User: What surface does this 84-residue minibinder cover on its target, a DUF177 domain-containing protein from Campylobacterota?

Target: MEINKSFQGLELKAKSNKLKDGTFIIEGKLQGNVEVECIKCLKTFNREVNEDVKFKIVKPPYKGFDEEYDIIEMEKFDPTELLKSEVESIKNDYNICNECKTEEFNKEF

Starting binder: MREILELLLTIALRVRNIEDPFAKYLAYKRMAKMIKDFINMEKKEELKSILKELFGIMQPKYYGQYLENLEKVIEKLKEKIAQQ

Folding the sequences together gives this model.
């Protein structure tokens, strides 16, 4: 099954496969631009995103571990909910604008 | 060194405050990747050693352990900042 969803400038283009145990495997690309806030100056800027993503959608509770796939506990798979969660995760990441990056570099003599 | 540790603490506290469990886990994973990237770029051995310790704490033995690990990371960061 193919997935193509967008939310707030971020696009998920992926394929999903349902395994025999009811697990969904999602593999694809997360691409676009997300409006984020600089952690230092609080100025808003666009962060370019171009990432390969691999998810394993499992029903709670999940007691396992997977080194390759990110575990997402969902009773029912919802790609729109997943995409909204990715946008929120990006907004809470280490985001620093070019002006603040340049300022830190200039403090190093 | 102190500035980097304080930024990491800020991010860790923001991740702890995320209510959506899917977003919280994803943000936790992004924080771990950021720390790994800092380890690869950092030349100062003292800071690199601290970052490696934090990254190790973040590696769960099972999925749900990340919540406990996040609390340990926050406490370790507070401890290291206080030592500066």
């Amino acid at each position: 099954m193919e997935i193509n969803k967008s939310f707030q400038g971020l696009e998920l283009k992926a394929k999903s496969n349902k395994l025999k145990d009811g697990t969904f495997i999602i593999e694809g690309k997360l691409q676009g631009n997300v409006e984020v806030e600089c952690i230092k100056c609080l100025k808003t800027f666009n962060r370019e995103v171009n990432e390969d993503v691999k998810f394993k959608i499992v029903k709670p509770p999940y007691k396992g571990f997977d080194e390759e796939y990110d575990i997402i506990e969902m009773e029912k798979f919802d790609p729109t909910e997943l995409l909204k969660s990715e946008v929120e995760s990006i907004k809470n990441d280490y985001n620093i604008c070019n002006e603040c990056k340049t300022e830190e570099f200039n403090k190093e003599f | 060194m102190r500035e980097i540790l304080e930024l990491l603490l800020t991010i860790a506290l923001r991740v702890r405050n995320i209510e959506d469990p899917f977003a919280k886990y994803l943000a936790y994973k992004r924080m771990a990747k950021m720390i790994k990237d800092f380890i690869n770029m950092e030349k100062k051995e003292e800071l690199k050693s601290i970052l490696k310790e934090l990254f190790g704490i973040m590696q769960p033995k099972y999925y749900g352990q990340y919540l406990e690990n996040l609390e340990k990371v926050i406490e370790k960061l507070k401890e290291k900042i206080a030592q500066q």

Expert: It covers the target helix carrying S85, E86, E88 and S89, with a strand around I72 and loops bearing I39 and Y94. The binder's second helix lies across this mixed acidic and hydrophobic surface, while its first helix meets the target's I39, K40 and Y94. Every structure here, and every gain, loss or neutral effect, is a computational estimate rather than a measurement.

Each variant is compared with the baseline, meaning the best design so far.

User: Is predicted binding increased, decreased or unchanged by the binder mutation I4T?

Expert: Essentially unchanged, so the starting design remains the baseline. Position 4 is in the binder's first helix, and neither isoleucine nor the smaller, more polar threonine keeps a steady contact with the target. Binder R14 picks up a contact with target I39, without evident benefit.

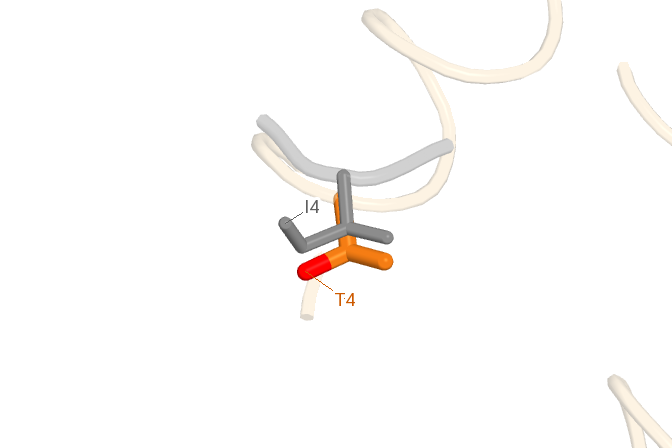
The I4T site, with the old side chain in gray and the new one in orange; target residues, otherwise blue, are too distant to be drawn. These views use one predicted model apiece and draw its polar contacts as dashes; some don't hold up in repeat predictions, and the text doesn't count them.

User: Is M34T tolerated without loss of predicted affinity?

Expert: Yes, and predicted affinity even improves, so M34T enters the baseline. At this position in the second helix, both methionine and threonine rest against target Y94. A shorter, less flexible side chain may fit beside that ring more easily, although the contacts alone do not explain the gain.

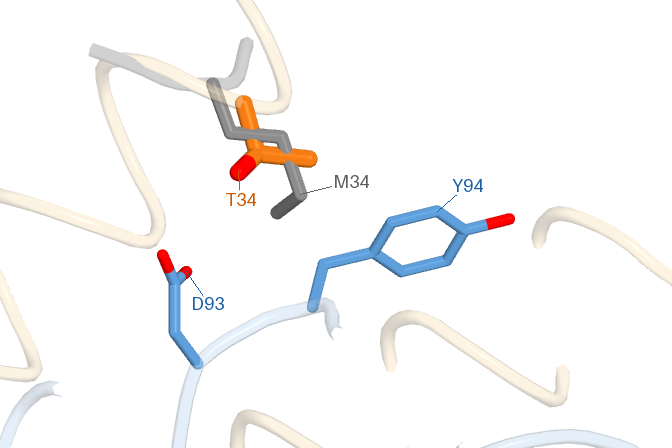
M34T beside target D93 and Y94.

User: Is I18L expected to strengthen the binder's hold on the target?

Expert: No, predicted binding stays roughly where it was, and I18 is kept. In the loop after the first helix, isoleucine touches target N92. Leucine keeps that contact and reaches target E88, while binder F22 adds one with target E81. These extra contacts between hydrophobic and charged residues apparently add little.

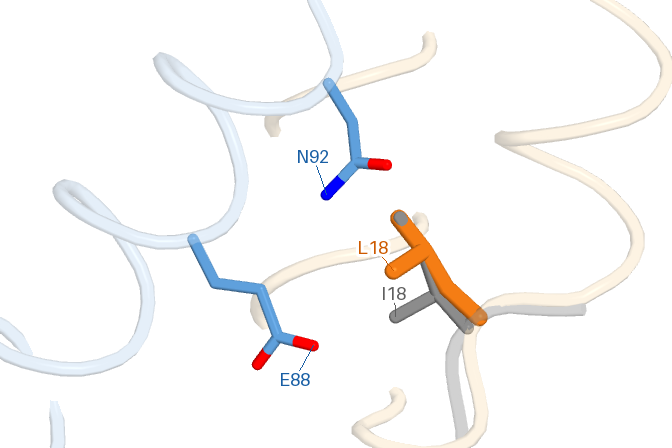
I18L with target E88 and N92.

User: How would you classify the effect of F22I on computed binding?

Expert: Computed binding increases by a large margin, making M34T+F22I the baseline. Phenylalanine, early in the second helix, lies against target F55, I72, L82 and S85. Isoleucine keeps I72 and S85, gives up the others and meets M74. A compact, branched side chain plausibly fits between the target's strand and helix better than a rigid aromatic ring, even though the ring reaches further.

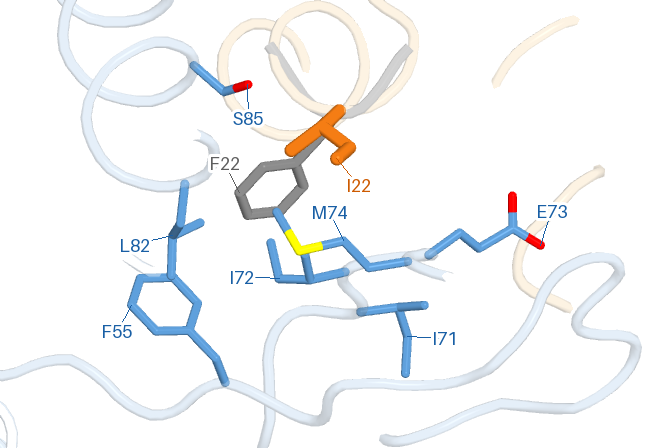
F22I among target F55, I72, M74, L82 and S85.

User: Does the binder tolerate I4M without losing modelled affinity?

Expert: Yes, with modelled affinity about the same, so the baseline stands. Methionine is longer and more flexible than isoleucine, but neither settles against the target. A salt bridge appears between binder R14 and target E37, with no clear advantage.

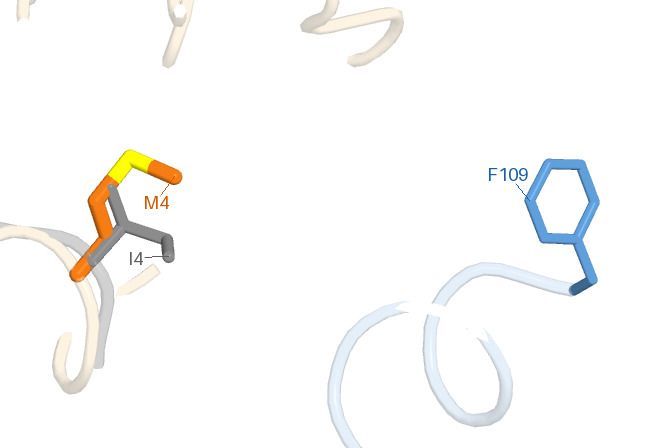
I4M shown with target F109.

User: Does E42A strengthen the predicted hold on the target?

Expert: Yes, predicted binding is stronger, and the baseline becomes M34T+F22I+E42A. Both glutamate and alanine at this binder loop position only graze target F109. The contacts shift elsewhere: binder M1 gains a backbone hydrogen bond to target E108, binder I4 settles against that same residue, and binder L7 leaves target Y94. Removing a negative charge may ease the approach of the target's acidic C-terminal segment, though that is an inference.

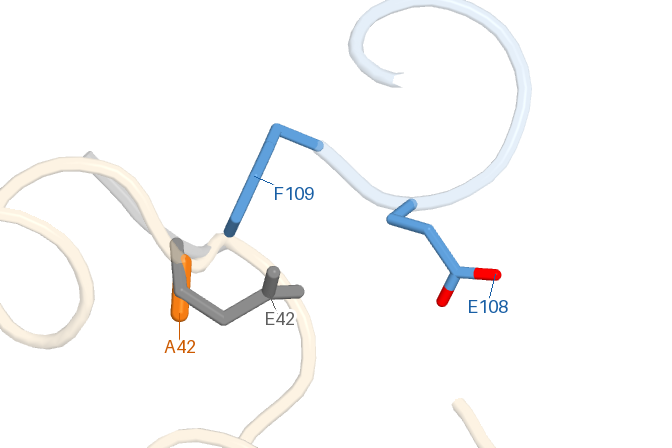
E42A near target E108 and F109.

User: Does L26E leave predicted binding higher, lower or unchanged?

Expert: About unchanged, and leucine stays. In the second helix, L26 lies against target I72, S85 and E86. Glutamate touches target D70, I72 and E86, placing its charge near two acidic side chains. That would ordinarily be unfavorable, and the contacts do not explain why no penalty appears.

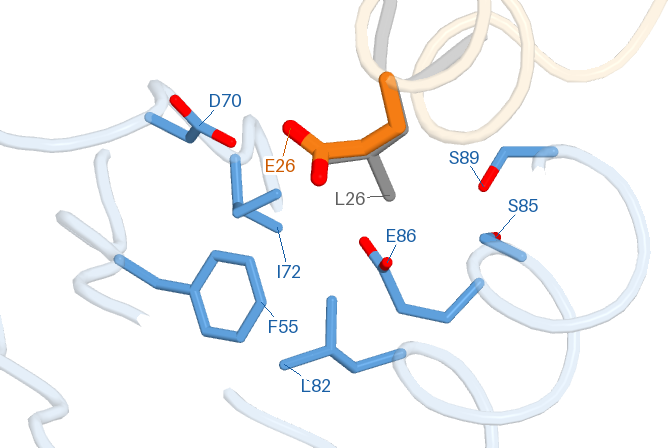
L26E with target residues including D70, I72, S85 and E86.

User: Is T34I tolerated with no drop in computed affinity?

Expert: Yes, computed affinity holds level, and the baseline keeps threonine. In the current baseline, T34 touches target Y94 and also hydrogen-bonds to target D93. Isoleucine retains the ring contact but has no hydroxyl for the bond, while binder L7 regains Y94. Either the hydrogen bond contributes little or the added packing offsets its loss.

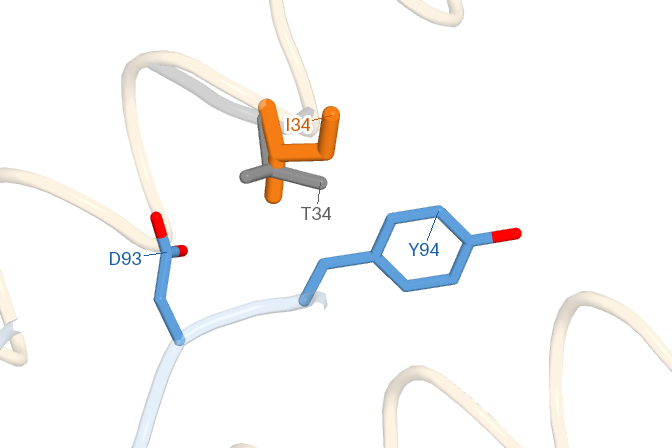
T34I next to target D93 and Y94.

User: Does F38M tighten binding in the predictions?

Expert: No, predicted binding is much as before, so F38 remains. This second-helix phenylalanine contacts target Y94 and F109, and methionine reaches both as well. Binder L7 and L8 also come against Y94. A flexible hydrophobic chain seems able to stand in for the aromatic ring here.

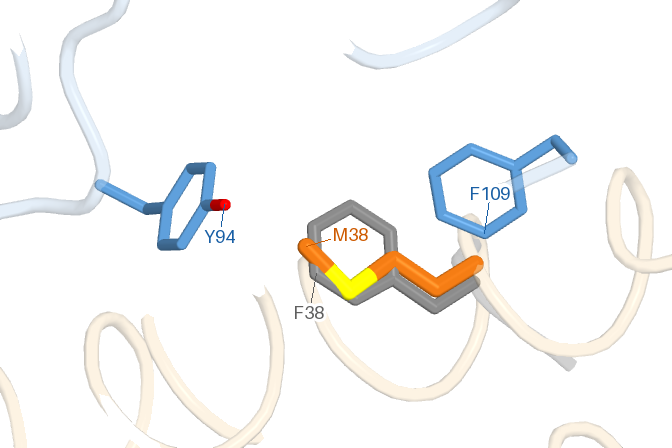
F38M with target Y94 and F109.

User: Classify the predicted effect of L7G on binding: increased, decreased or unchanged?

Expert: Roughly unchanged, and the mutation is not carried forward. Leucine in the first helix rests on target I39 and K40, whereas glycine only brushes I39 and Y94. Binder I11 also loses target I39. In exchange, binder L8 meets target Y94, binder E3 forms a backbone hydrogen bond with target K40, and binder K44 bonds to the backbone of target K107. These adjustments may compensate for the missing side chain.

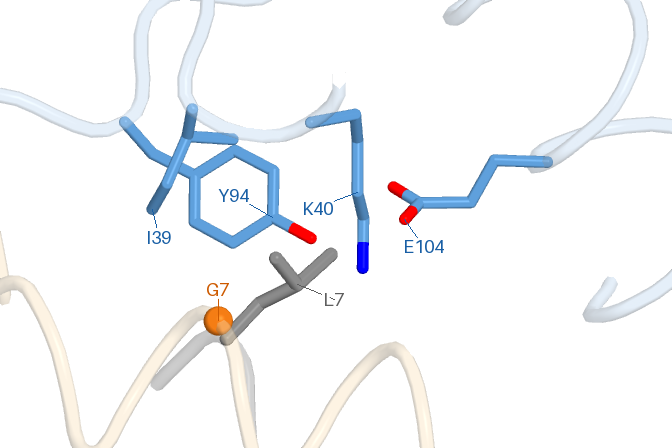
L7G with target I39, K40, Y94 and E104.

User: Can the binder take A82K without losing predicted affinity?

Expert: Yes, predicted affinity is about the same, and the baseline is retained. Position 82 lies in the fourth helix, where neither alanine nor lysine has a lasting contact with the target. The added positive charge finds no partner there.

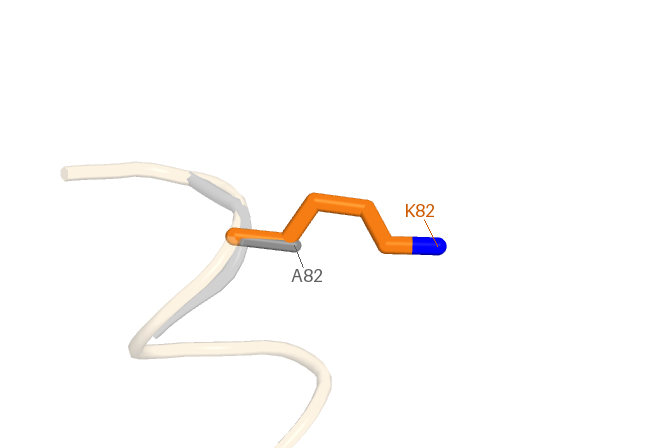
The A82K site, with no target residue near enough to be drawn.

User: Is T34A predicted to give a firmer hold?

Expert: No, modelled binding stays about level, and T34 is kept. Alanine loses the hydrogen bond to target D93 and scarcely reaches target Y94. With threonine, isoleucine and alanine performing alike, the earlier gain probably owes more to removing methionine than to any particular threonine contact.

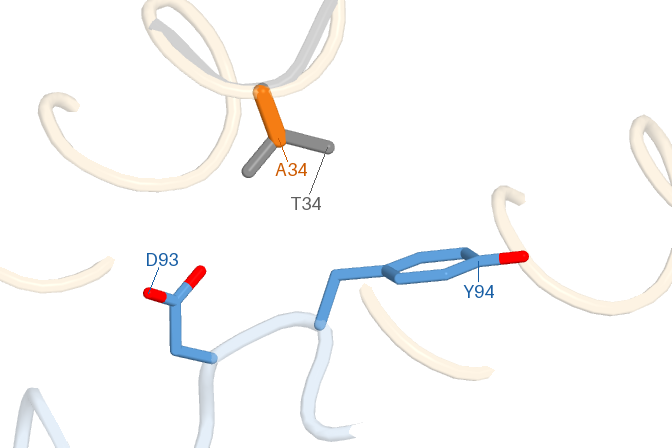
T34A alongside target D93 and Y94.

User: Does computed binding rise, fall or stay level with L26M?

Expert: It stays level, so the baseline does not change. Methionine preserves leucine's contacts with target I72, S85 and E86 and extends to L82, while binder Y25 loses target I71. Since glutamate is also accepted, position 26 appears fairly permissive among side chains of about this size.

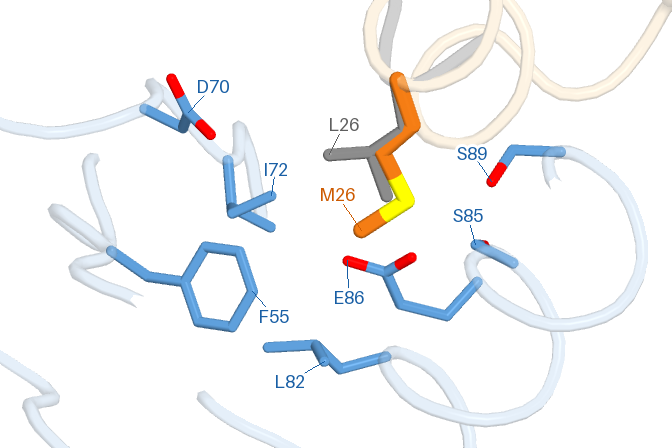
L26M amid target I72, L82, S85 and E86.

User: On the present baseline, is I4M tolerated without loss of expected affinity?

Expert: Yes, expected affinity is again unchanged, and isoleucine stays. The setting differs this time, because I4 now lies against target E104, E108 and F109. Methionine keeps E108 and F109, binder L7 regains target Y94, and binder K43 hydrogen-bonds to the backbone of target F109. The exchange seems to be an even one.

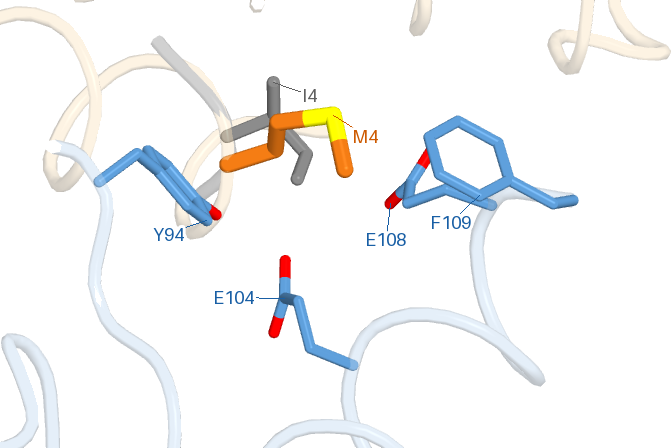
I4M with target Y94, E104, E108 and F109.

User: Does L47H strengthen modelled binding?

Expert: No, modelled binding hardly moves, and L47 remains. From the third helix, leucine only skims target E108 and F109, and histidine skims E108 alone. Binder L7 again picks up target Y94. Position 47 is probably too peripheral for a polar ring to matter much.

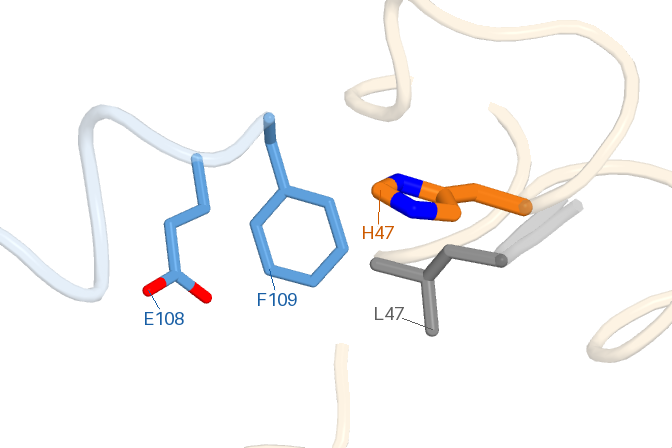
L47H near target E108 and F109.

User: Is the predicted effect of I4V on binding an increase, a decrease or neither?

Expert: Neither, so the baseline keeps I4. Valine, one carbon smaller, loses target E104 but still meets E108 and F109. The binder's neighboring E3 comes against target E104 and E108, perhaps making up the difference.

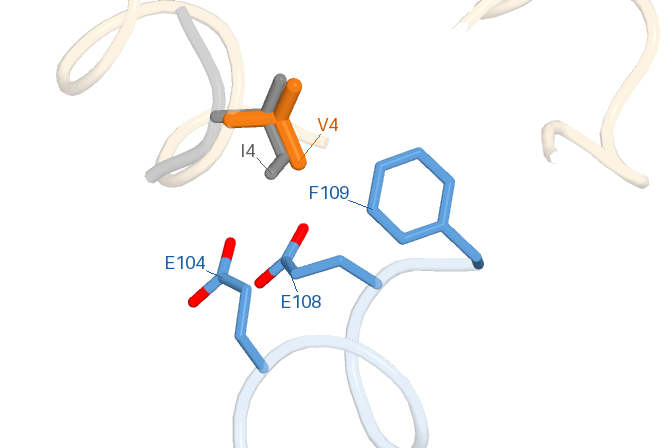
I4V beside target E104, E108 and F109.

User: Is A23N tolerated without a cost in predicted affinity?

Expert: No, predicted affinity falls, and alanine is retained. A23, in the second helix, sits against target S85 and E88. Asparagine keeps E88 and hydrogen-bonds to the backbone of target S89, but loses S85. Binder D20 also loses its hydrogen bond to S85, while moving away from the like charge of E88. Further off, binder I4 and L7 gain target Y94, and I4 adds a backbone hydrogen bond to target E108. The likely reading is that the larger side chain disturbs the close fit against the target helix, and the new contacts do not repay that cost.

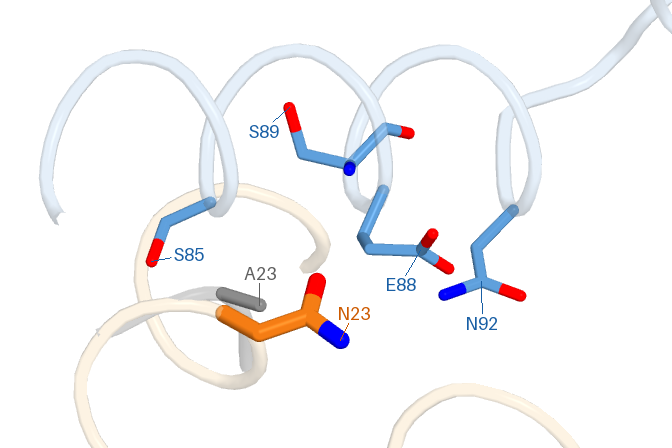
A23N with target S85, E88, S89 and N92.

User: Which design comes out best overall?

Expert: M34T+F22I+E42A, which is predicted to bind far better than the starting design and has a confidently modelled interface.

Its sequence is: MREILELLLTIALRVRNIEDPIAKYLAYKRMAKTIKDFINMAKKEELKSILKELFGIMQPKYYGQYLENLEKVIEKLKEKIAQQ

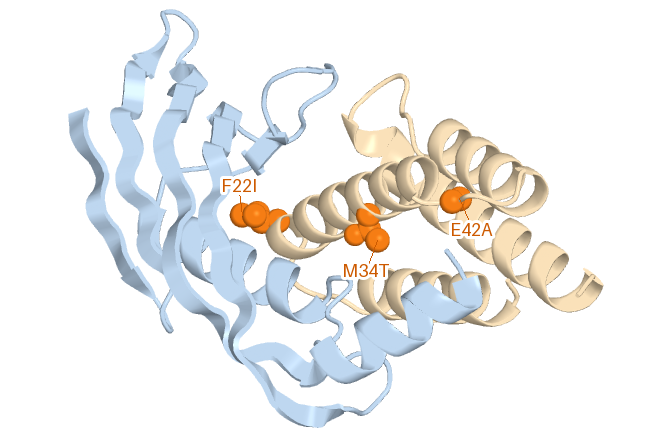
The whole complex, with the target in pale blue, the binder in pale orange and the side chains of M34T+F22I+E42A as orange spheres.

User: What does this target want from a binder?

Expert: The predictions favor a second helix that fits closely, using compact side chains. That means isoleucine over phenylalanine at binder position 22, against target I72, M74 and S85; alanine at 23, against the target helix; and something shorter than methionine at 34, beside target Y94. Either phenylalanine or methionine serves at 38, and alanine is preferred to glutamate at 42, near the target's acidic end.

The modelled interface also rests on salt bridges from binder K29 to target D70 and from binder R30 to target E51 and E86. Binder D20 hydrogen-bonds to target S85, binder T10 and I11 cover target I39, and binder Y63 lies against target Y62, I71 and E73. No variant alters these positions, so their importance is inferred from contacts alone.

Binder positions 4, 7, 18, 26, 47 and 82 accept the mutations tried with little predicted effect. The predictions argue against extra bulk at 22 and 23, a long side chain at 34 and a negative charge at 42, and they do not reward added contacts for their own sake.